The target was U-scoloptoxin(16)-Sm1a from the centipede Scolopendra morsitans, or possibly one domain of it. The site lay mostly on strands, with adjoining loop and helical residues, and mixed aromatic side chains with polar and charged ones.

Target sequence: VEAGGRKHKHQEVCIGSDGKGHQLNQFWYDNGNCRRFYCYKDEDGLVIEQTTNCELAVAENDCRIKPGKAGRYPDCCPSVECPQESKAS

Starting antibody Fv: VH: EVQLVESGGGLVQPGGSLRLSCAASGFSFRHYFMNWVRQAPGKGLEWVGQIKAKELGYTTHYAESVKGRFTISRDDSKNSLYLQMNSLKTEDTAVYYCARLENAPGLEVQYWGQGTTVTVSS VL: DIVMTQTPLSLSVTPGQPASISCKSSQSLLAVNGINWLNWVLQKPGQSPQRLIYEASNRASGVPDRFSGSGSGTDFTLKISRVEAEDVGVYYCMQSYNPFTFGQGTKLEIK

Predicted starting complex, target first:
């Protein structure tokens, strides 16, 4: 019986930047750096790991940087908090 | 809290067109893949398609039953998801749901809208 | 194109009695990280669907412990140890392995 005609039983996997195997079409997270990853297969069959980082938070004028909440992306991202404009009376 | 509210359903003749909208609130909409799911009268749930986030080029994927006729789009500045339905058939009659269906370890919650009804009849 | 097959498609149950629903997938839903990407979703009359069970056996927050999920790979089961009146509705298994696909649903009615 030839073995070459059987499909492999294991699912195709994405070897992430963490060195671990991840399922295709699955999010995974690095909460320490507040990053989200997504693995998929492109049109040529190449497995791609897409990395999503927080937007750069730059506080100008009277704004300040508000730290993110504990948890996973995007809740852990810093944000910019600016003074609320007072309404004229 | 997360809310998804569909609108734009109605009665349309076969061959016609209709555009559905979904207004999202309570989360950072632009960072999430979004889905449409439909349910024909007396039938089960059917996934219609998905649109990815900006960093994945807003690419879309569709169920074979709607490919070439339906187009999913989004406007992140308005926190809105859209479904453009063309060349409608009677079998497209269904309640259409907007859904956030994430696939990640330990993620227990999905979010569904209340649905909007599309009837395709002559 | 993962096909999900549910049995039975309809159940009529006396209150207080158990119920069991089977779901089979056309290919394994067991990922390399040990997670089975199988969900159980309930749609109560007039309501949107809601997830009861994720990762084959984990109850979502607020789901009573009379609901339990089991199975791995291609064969999965949802059990309700004692059916109550508020359990009526349609139960779907849903794979989230790639992409999303639903079973045909099992309608639960009170006898």

Residues were numbered sequentially along each chain, without an antibody numbering scheme. All structures and binding outcomes were computational estimates, and none was measured.

The first round tried heavy-chain K52R/Q110D, and predicted binding was weaker. These edits kept a positive charge in CDR-H2 and added a negative one in CDR-H3. Neither the starting antibody nor the variant could be placed reliably on the target, so contacts offered no explanation.

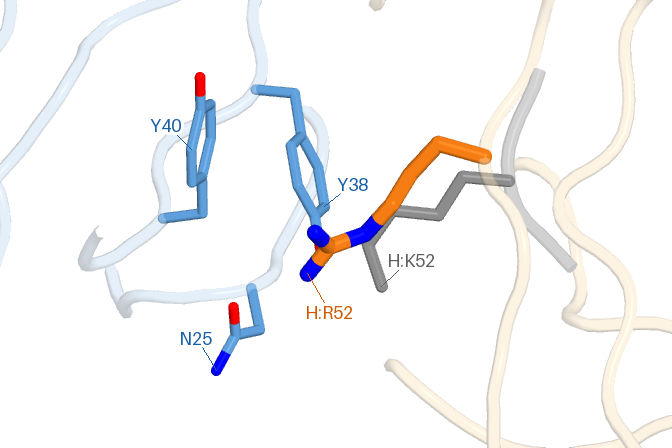
Heavy-chain K52R with target N25, Y38 and Y40, showing the old side chain in gray, the new one in orange and target residues in blue. These views use one predicted model apiece and draw its polar contacts as dashes; the text follows the consensus of the predictions, so the two can differ.

With heavy-chain F33N/L56I, computed binding went down. CDR-H1 traded an aromatic ring for a small amide, and a CDR-H2 leucine became its beta-branched isomer. The antibody's position remained uncertain.

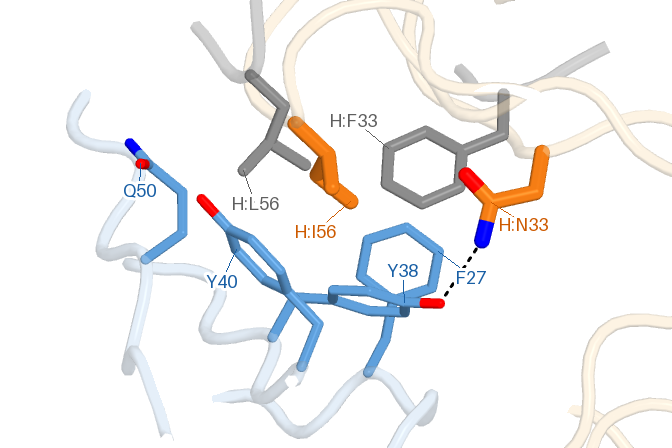
Heavy-chain F33N/L56I with target F27, Y38, Y40 and Q50.

Light-chain A31H left predicted binding about the same. An imidazole replaced a methyl group in CDR-L1, still without a dependable model of the complex.

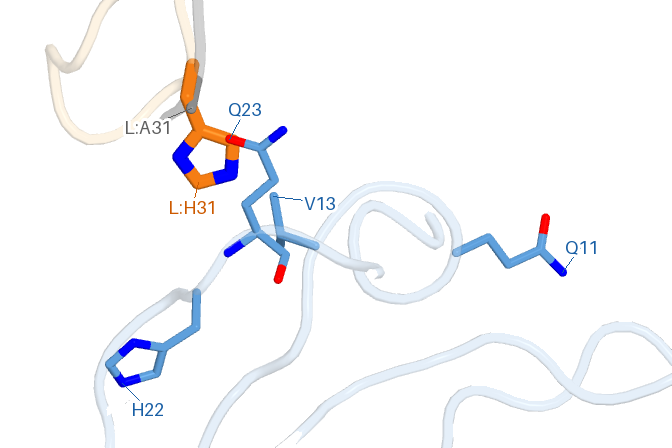
Light-chain A31H with target Q11, V13, H22 and Q23.

Heavy-chain H31F and light-chain Y97N together had a roughly neutral predicted effect. CDR-H1 became more hydrophobic and CDR-L3 lost a ring, but no contacts could be assigned.

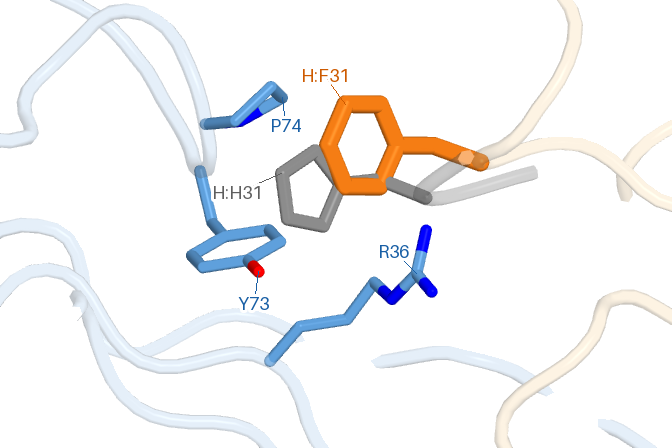
Heavy-chain H31F with target R36, Y73 and P74.

After light-chain V32Y/Y97Q, computed binding was essentially unchanged. Adding a tyrosine to CDR-L1 while removing one from CDR-L3 did not settle where the antibody sat.

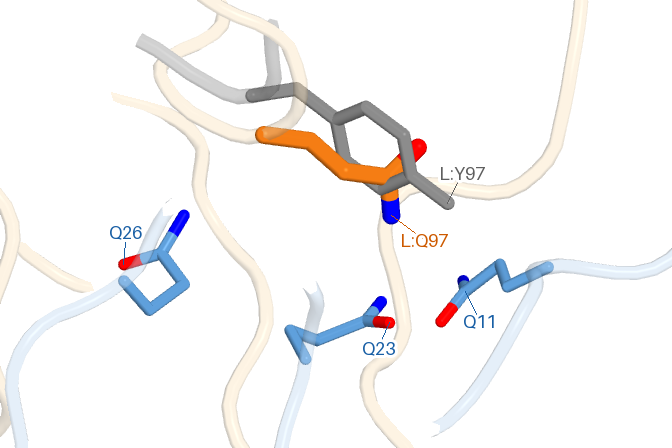
Light-chain Y97Q with target Q11, Q23 and Q26.

Heavy-chain E102W came with light-chain L29T, and predicted binding stayed about level. A bulky indole in CDR-H3 and a small polar residue in CDR-L1 left the placement unresolved. The starting antibody remained the best design so far.

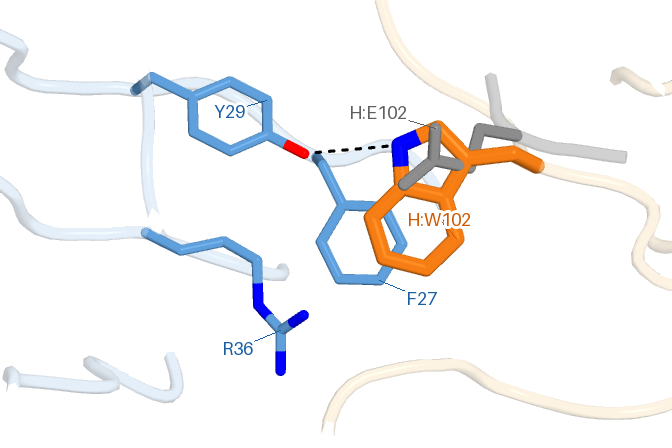
Heavy-chain E102W with target F27, Y29 and R36.

The next round tried light-chain P99F, and computed binding went up. The antibody now had a credible placement, with the new CDR-L3 phenylalanine against target N25. The ring may have offered a broad surface to that residue, or removing proline may have freed the loop. This edit was carried forward.

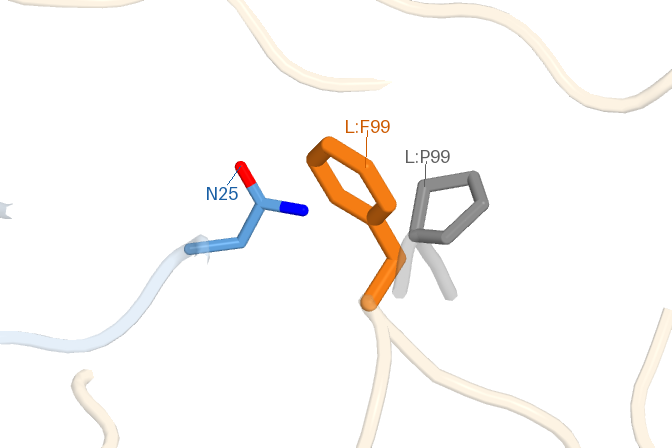
Light-chain P99F with target N25.

Heavy-chain F33L made predicted binding weaker than in the best design so far. Both side chains lay against target F27 and Y38, but a flat ring probably suited these aromatic partners better. In CDR-H2, heavy-chain E55 also lost its hydrogen bond to target T52. The phenylalanine stayed.

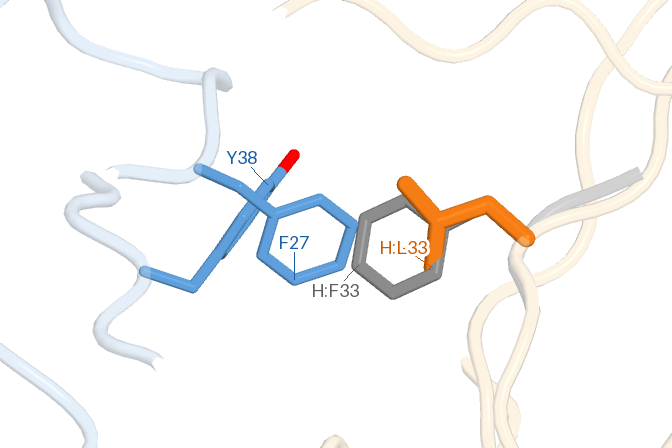
Heavy-chain F33L with target F27 and Y38.

With heavy-chain E55D and light-chain N33D, predicted binding was far stronger. The shorter CDR-H2 acid kept the salt bridge to target R36 and the hydrogen bond to target T52, while giving up contact with target Q50. Light-chain position 33, in CDR-L1, only grazed the target before and after, although nearby light-chain A31 now met target Q23. These modest shifts did not explain so large a gain, and neither edit could be credited alone. Both were kept.

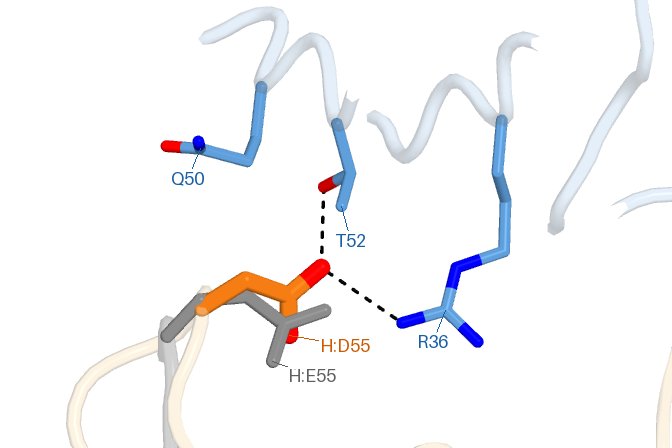
Heavy-chain E55D with target R36, Q50 and T52.

The predicted effect of heavy-chain H31F/K52G was slightly positive. Like the histidine, the phenylalanine rested on target Y73 and P74 and hydrogen-bonded through its backbone to target R36, but it also reached target E55. The glycine gave up the lysine's contact with target Y38. The wider CDR-H1 contact may have outweighed that loss, though the contributions were not separated. Both edits joined the best design so far.

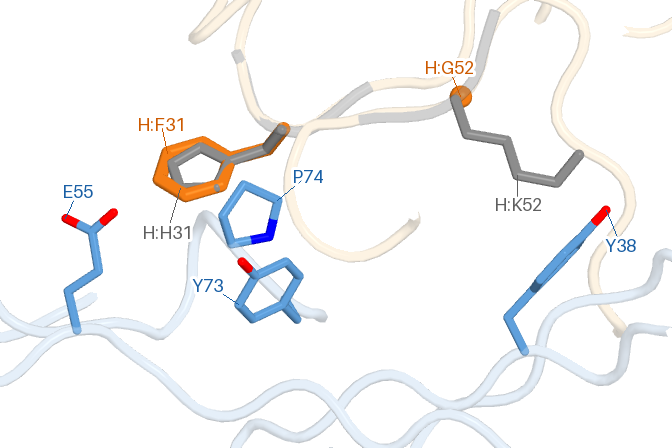
Heavy-chain H31F/K52G with target Y38, E55, Y73 and P74.

Heavy-chain L107D was paired with light-chain W37L, and computed binding went down. In CDR-H3, the aspartate lost the leucine's faint contact with target R72. In CDR-L1, the new leucine touched target Q23 as well as Q26, the tryptophan's partner. A salt bridge formed between heavy-chain E108 and target R72, but lost heavy-chain packing against target Y29, E55 and P74 perhaps mattered more. Neither edit was kept.

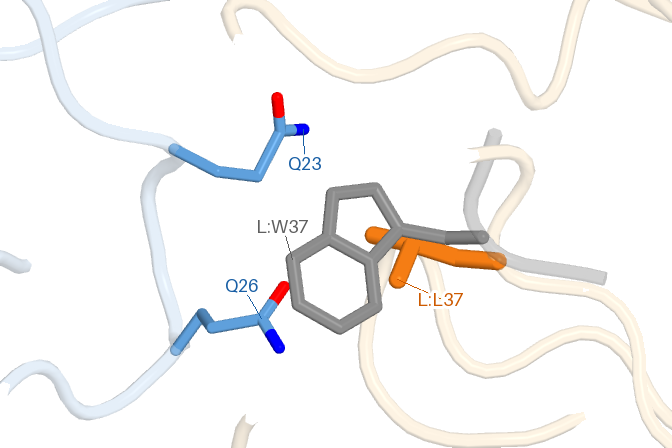
Light-chain W37L with target Q23 and Q26.

Predicted binding after heavy-chain F33H/P105Y was far weaker. The histidine stayed against target F27 and Y38 and added a hydrogen bond to the latter. The CDR-H3 tyrosine retained the proline's contacts with target W28 and R72 and reached target F27, which heavy-chain A104 no longer touched. Losing proline's rigidity, or putting a polar ring in an aromatic patch, may have been costly. The pair was discarded.

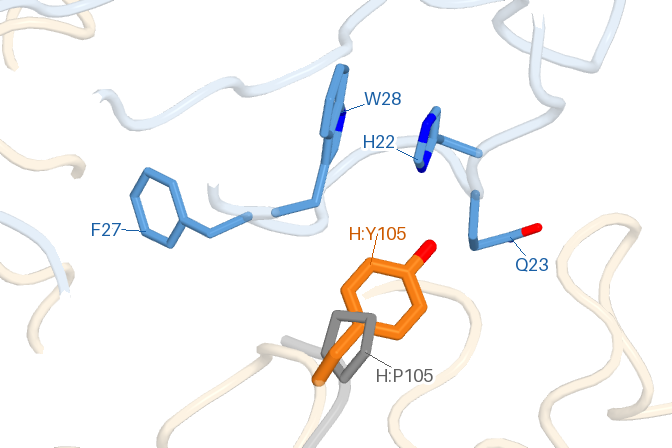
Heavy-chain P105Y with target H22, Q23, F27 and W28.

Heavy-chain F33N with light-chain Y97L had a negative predicted effect and was set aside. The asparagine still met target F27 but fell short of target Y38. The leucine lost the tyrosine's hydrogen bond to target Q23, while gaining contact with target Q11 and a backbone hydrogen bond to target Q26. Removing either ring could have contributed.

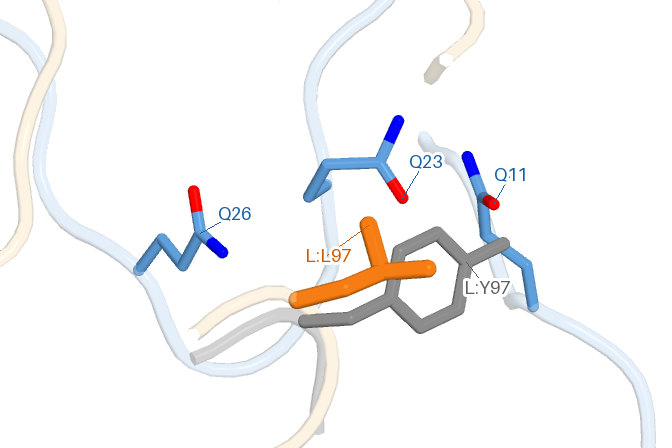
Light-chain Y97L with target Q11, Q23 and Q26.

When heavy-chain E102F accompanied light-chain V32Q, computed binding went down. The phenylalanine lay against target F27 and Y29, where the glutamate had only brushed Y29, but the backbone hydrogen bond between heavy-chain N103 and target F27 disappeared. The glutamine kept the valine's contact with target V13 and lost those with target G21 and H22. The added aromatic packing apparently could not offset these losses, and both edits were dropped.

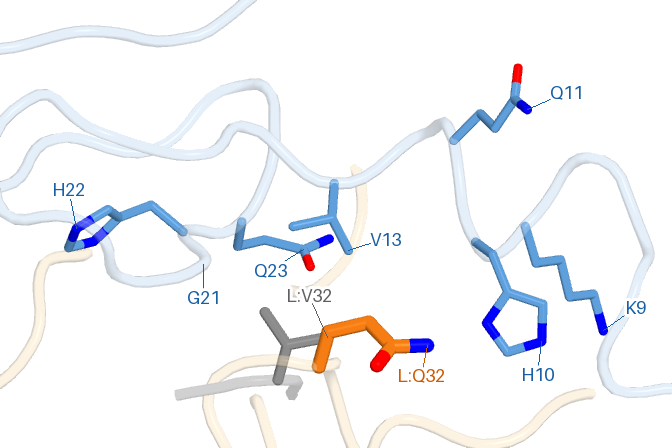
Light-chain V32Q with target V13, G21, H22 and surrounding residues.

Heavy-chain F31I gave weaker predicted binding. Isoleucine preserved the backbone hydrogen bond to target R36 and the packing against target Y73 and P74, but did not reach target E55. Neighboring heavy-chain Y32 also lost touch with target P74. This single edit suggested that the ring's shape and reach mattered beyond hydrophobicity alone, and the phenylalanine remained.

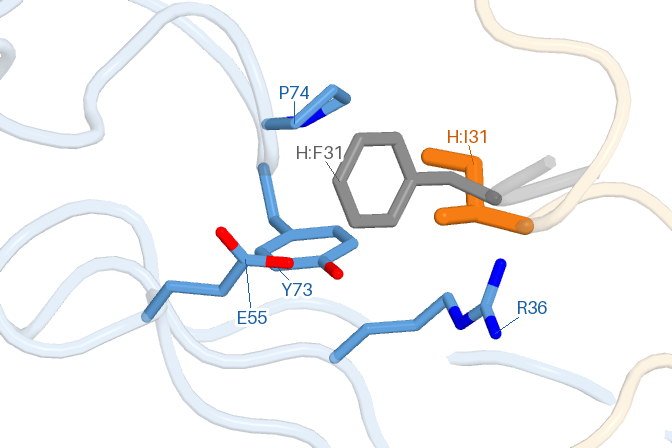
Heavy-chain F31I with target R36, E55, Y73 and P74.

With heavy-chain D55N/G106E, computed binding went down sharply. The neutral asparagine still hydrogen-bonded to target T52 but could not form the salt bridge to target R36. The CDR-H3 glutamate, like the glycine, only skimmed target R72, and its loop lost packing against target F27, W28 and Y29. Both the missing charge and the disturbed loop were plausible causes, and neither edit was retained.

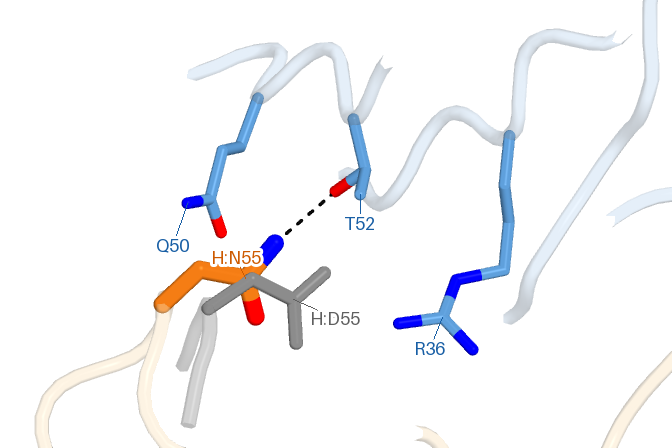
Heavy-chain D55N with target R36, Q50 and T52.

For heavy-chain L56W, the predicted effect was strongly negative. Tryptophan met the same target residues as leucine, namely Y38, Y40 and Q50. Elsewhere, heavy-chain P105 lost its backbone hydrogen bond to target R72, and heavy-chain F31 parted from target E55. The bulky indole may have shifted the antibody, although the contacts did not fully explain the size of the drop. The leucine stayed.

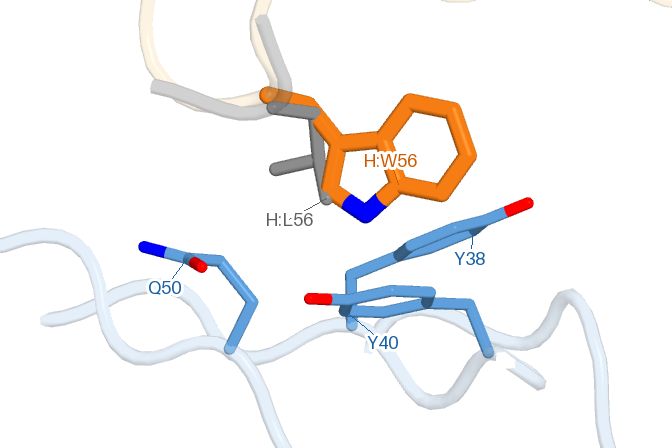
Heavy-chain L56W with target Y38, Y40 and Q50.

Another round combined heavy-chain F33N with light-chain F99Y, and predicted binding was weaker. The tyrosine sat against target N25 as the phenylalanine had, whereas the asparagine scarcely reached target F27 and Y38. Heavy-chain R30 also lost its salt bridge to target E55. Loosening of CDR-H1 seemed the likelier cause, though the added hydroxyl was never tested alone. Neither edit was adopted.

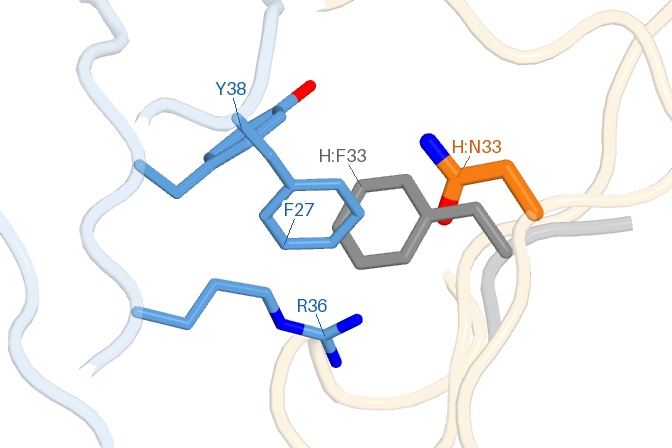
Heavy-chain F33N with target F27, R36 and Y38.

The best design overall carried heavy-chain H31F/K52G/E55D and light-chain N33D/P99F. Its predicted binding was far stronger than the starting antibody's, and its interface was modelled with moderate confidence.

Final design: VH: EVQLVESGGGLVQPGGSLRLSCAASGFSFRFYFMNWVRQAPGKGLEWVGQIGAKDLGYTTHYAESVKGRFTISRDDSKNSLYLQMNSLKTEDTAVYYCARLENAPGLEVQYWGQGTTVTVSS VL: DIVMTQTPLSLSVTPGQPASISCKSSQSLLAVDGINWLNWVLQKPGQSPQRLIYEASNRASGVPDRFSGSGSGTDFTLKISRVEAEDVGVYYCMQSYNFFTFGQGTKLEIK

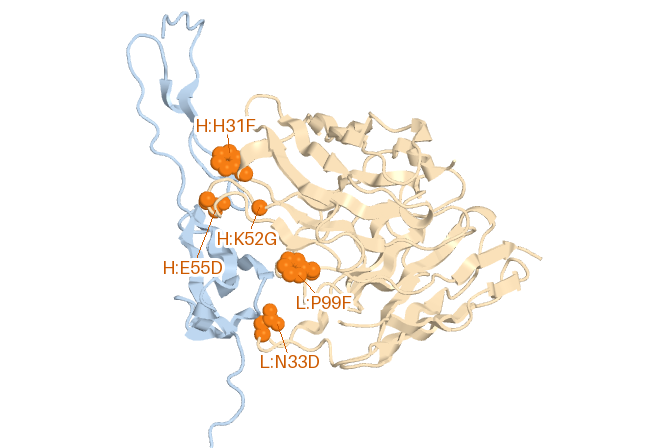
The whole final complex, with the target in pale blue, the antibody in pale orange and side chains that differ from the start as orange spheres.

Taken together, the predictions favored closely fitting hydrophobic side chains on the target's aromatic surface, with complementary charges alongside. Phenylalanine suited heavy-chain position 31, by target Y73 and P74, and position 33, by target F27 and Y38. Medium-sized heavy-chain L56 fitted against target Y38, Y40 and Q50. The short acid of heavy-chain D55 paired with target R36, and heavy-chain R30 with target E55. Heavy-chain N103, A104 and P105 held the target strand from F27 to Y29 through backbone hydrogen bonding and compact side chains.

Light-chain F99 against target N25 was the one gain traced to a single edit. Nonpolar light-chain V32 covered target V13, G21 and H22, while aromatic light-chain W37 and Y97 met target Q26 and Q23, respectively. The predictions disfavored designs that removed the ring at heavy-chain 31 or 33 or put tryptophan at heavy-chain 56. On the less direct evidence of paired edits, they also disfavored neutralizing heavy-chain D55 or adding bulk to the tip of CDR-H3.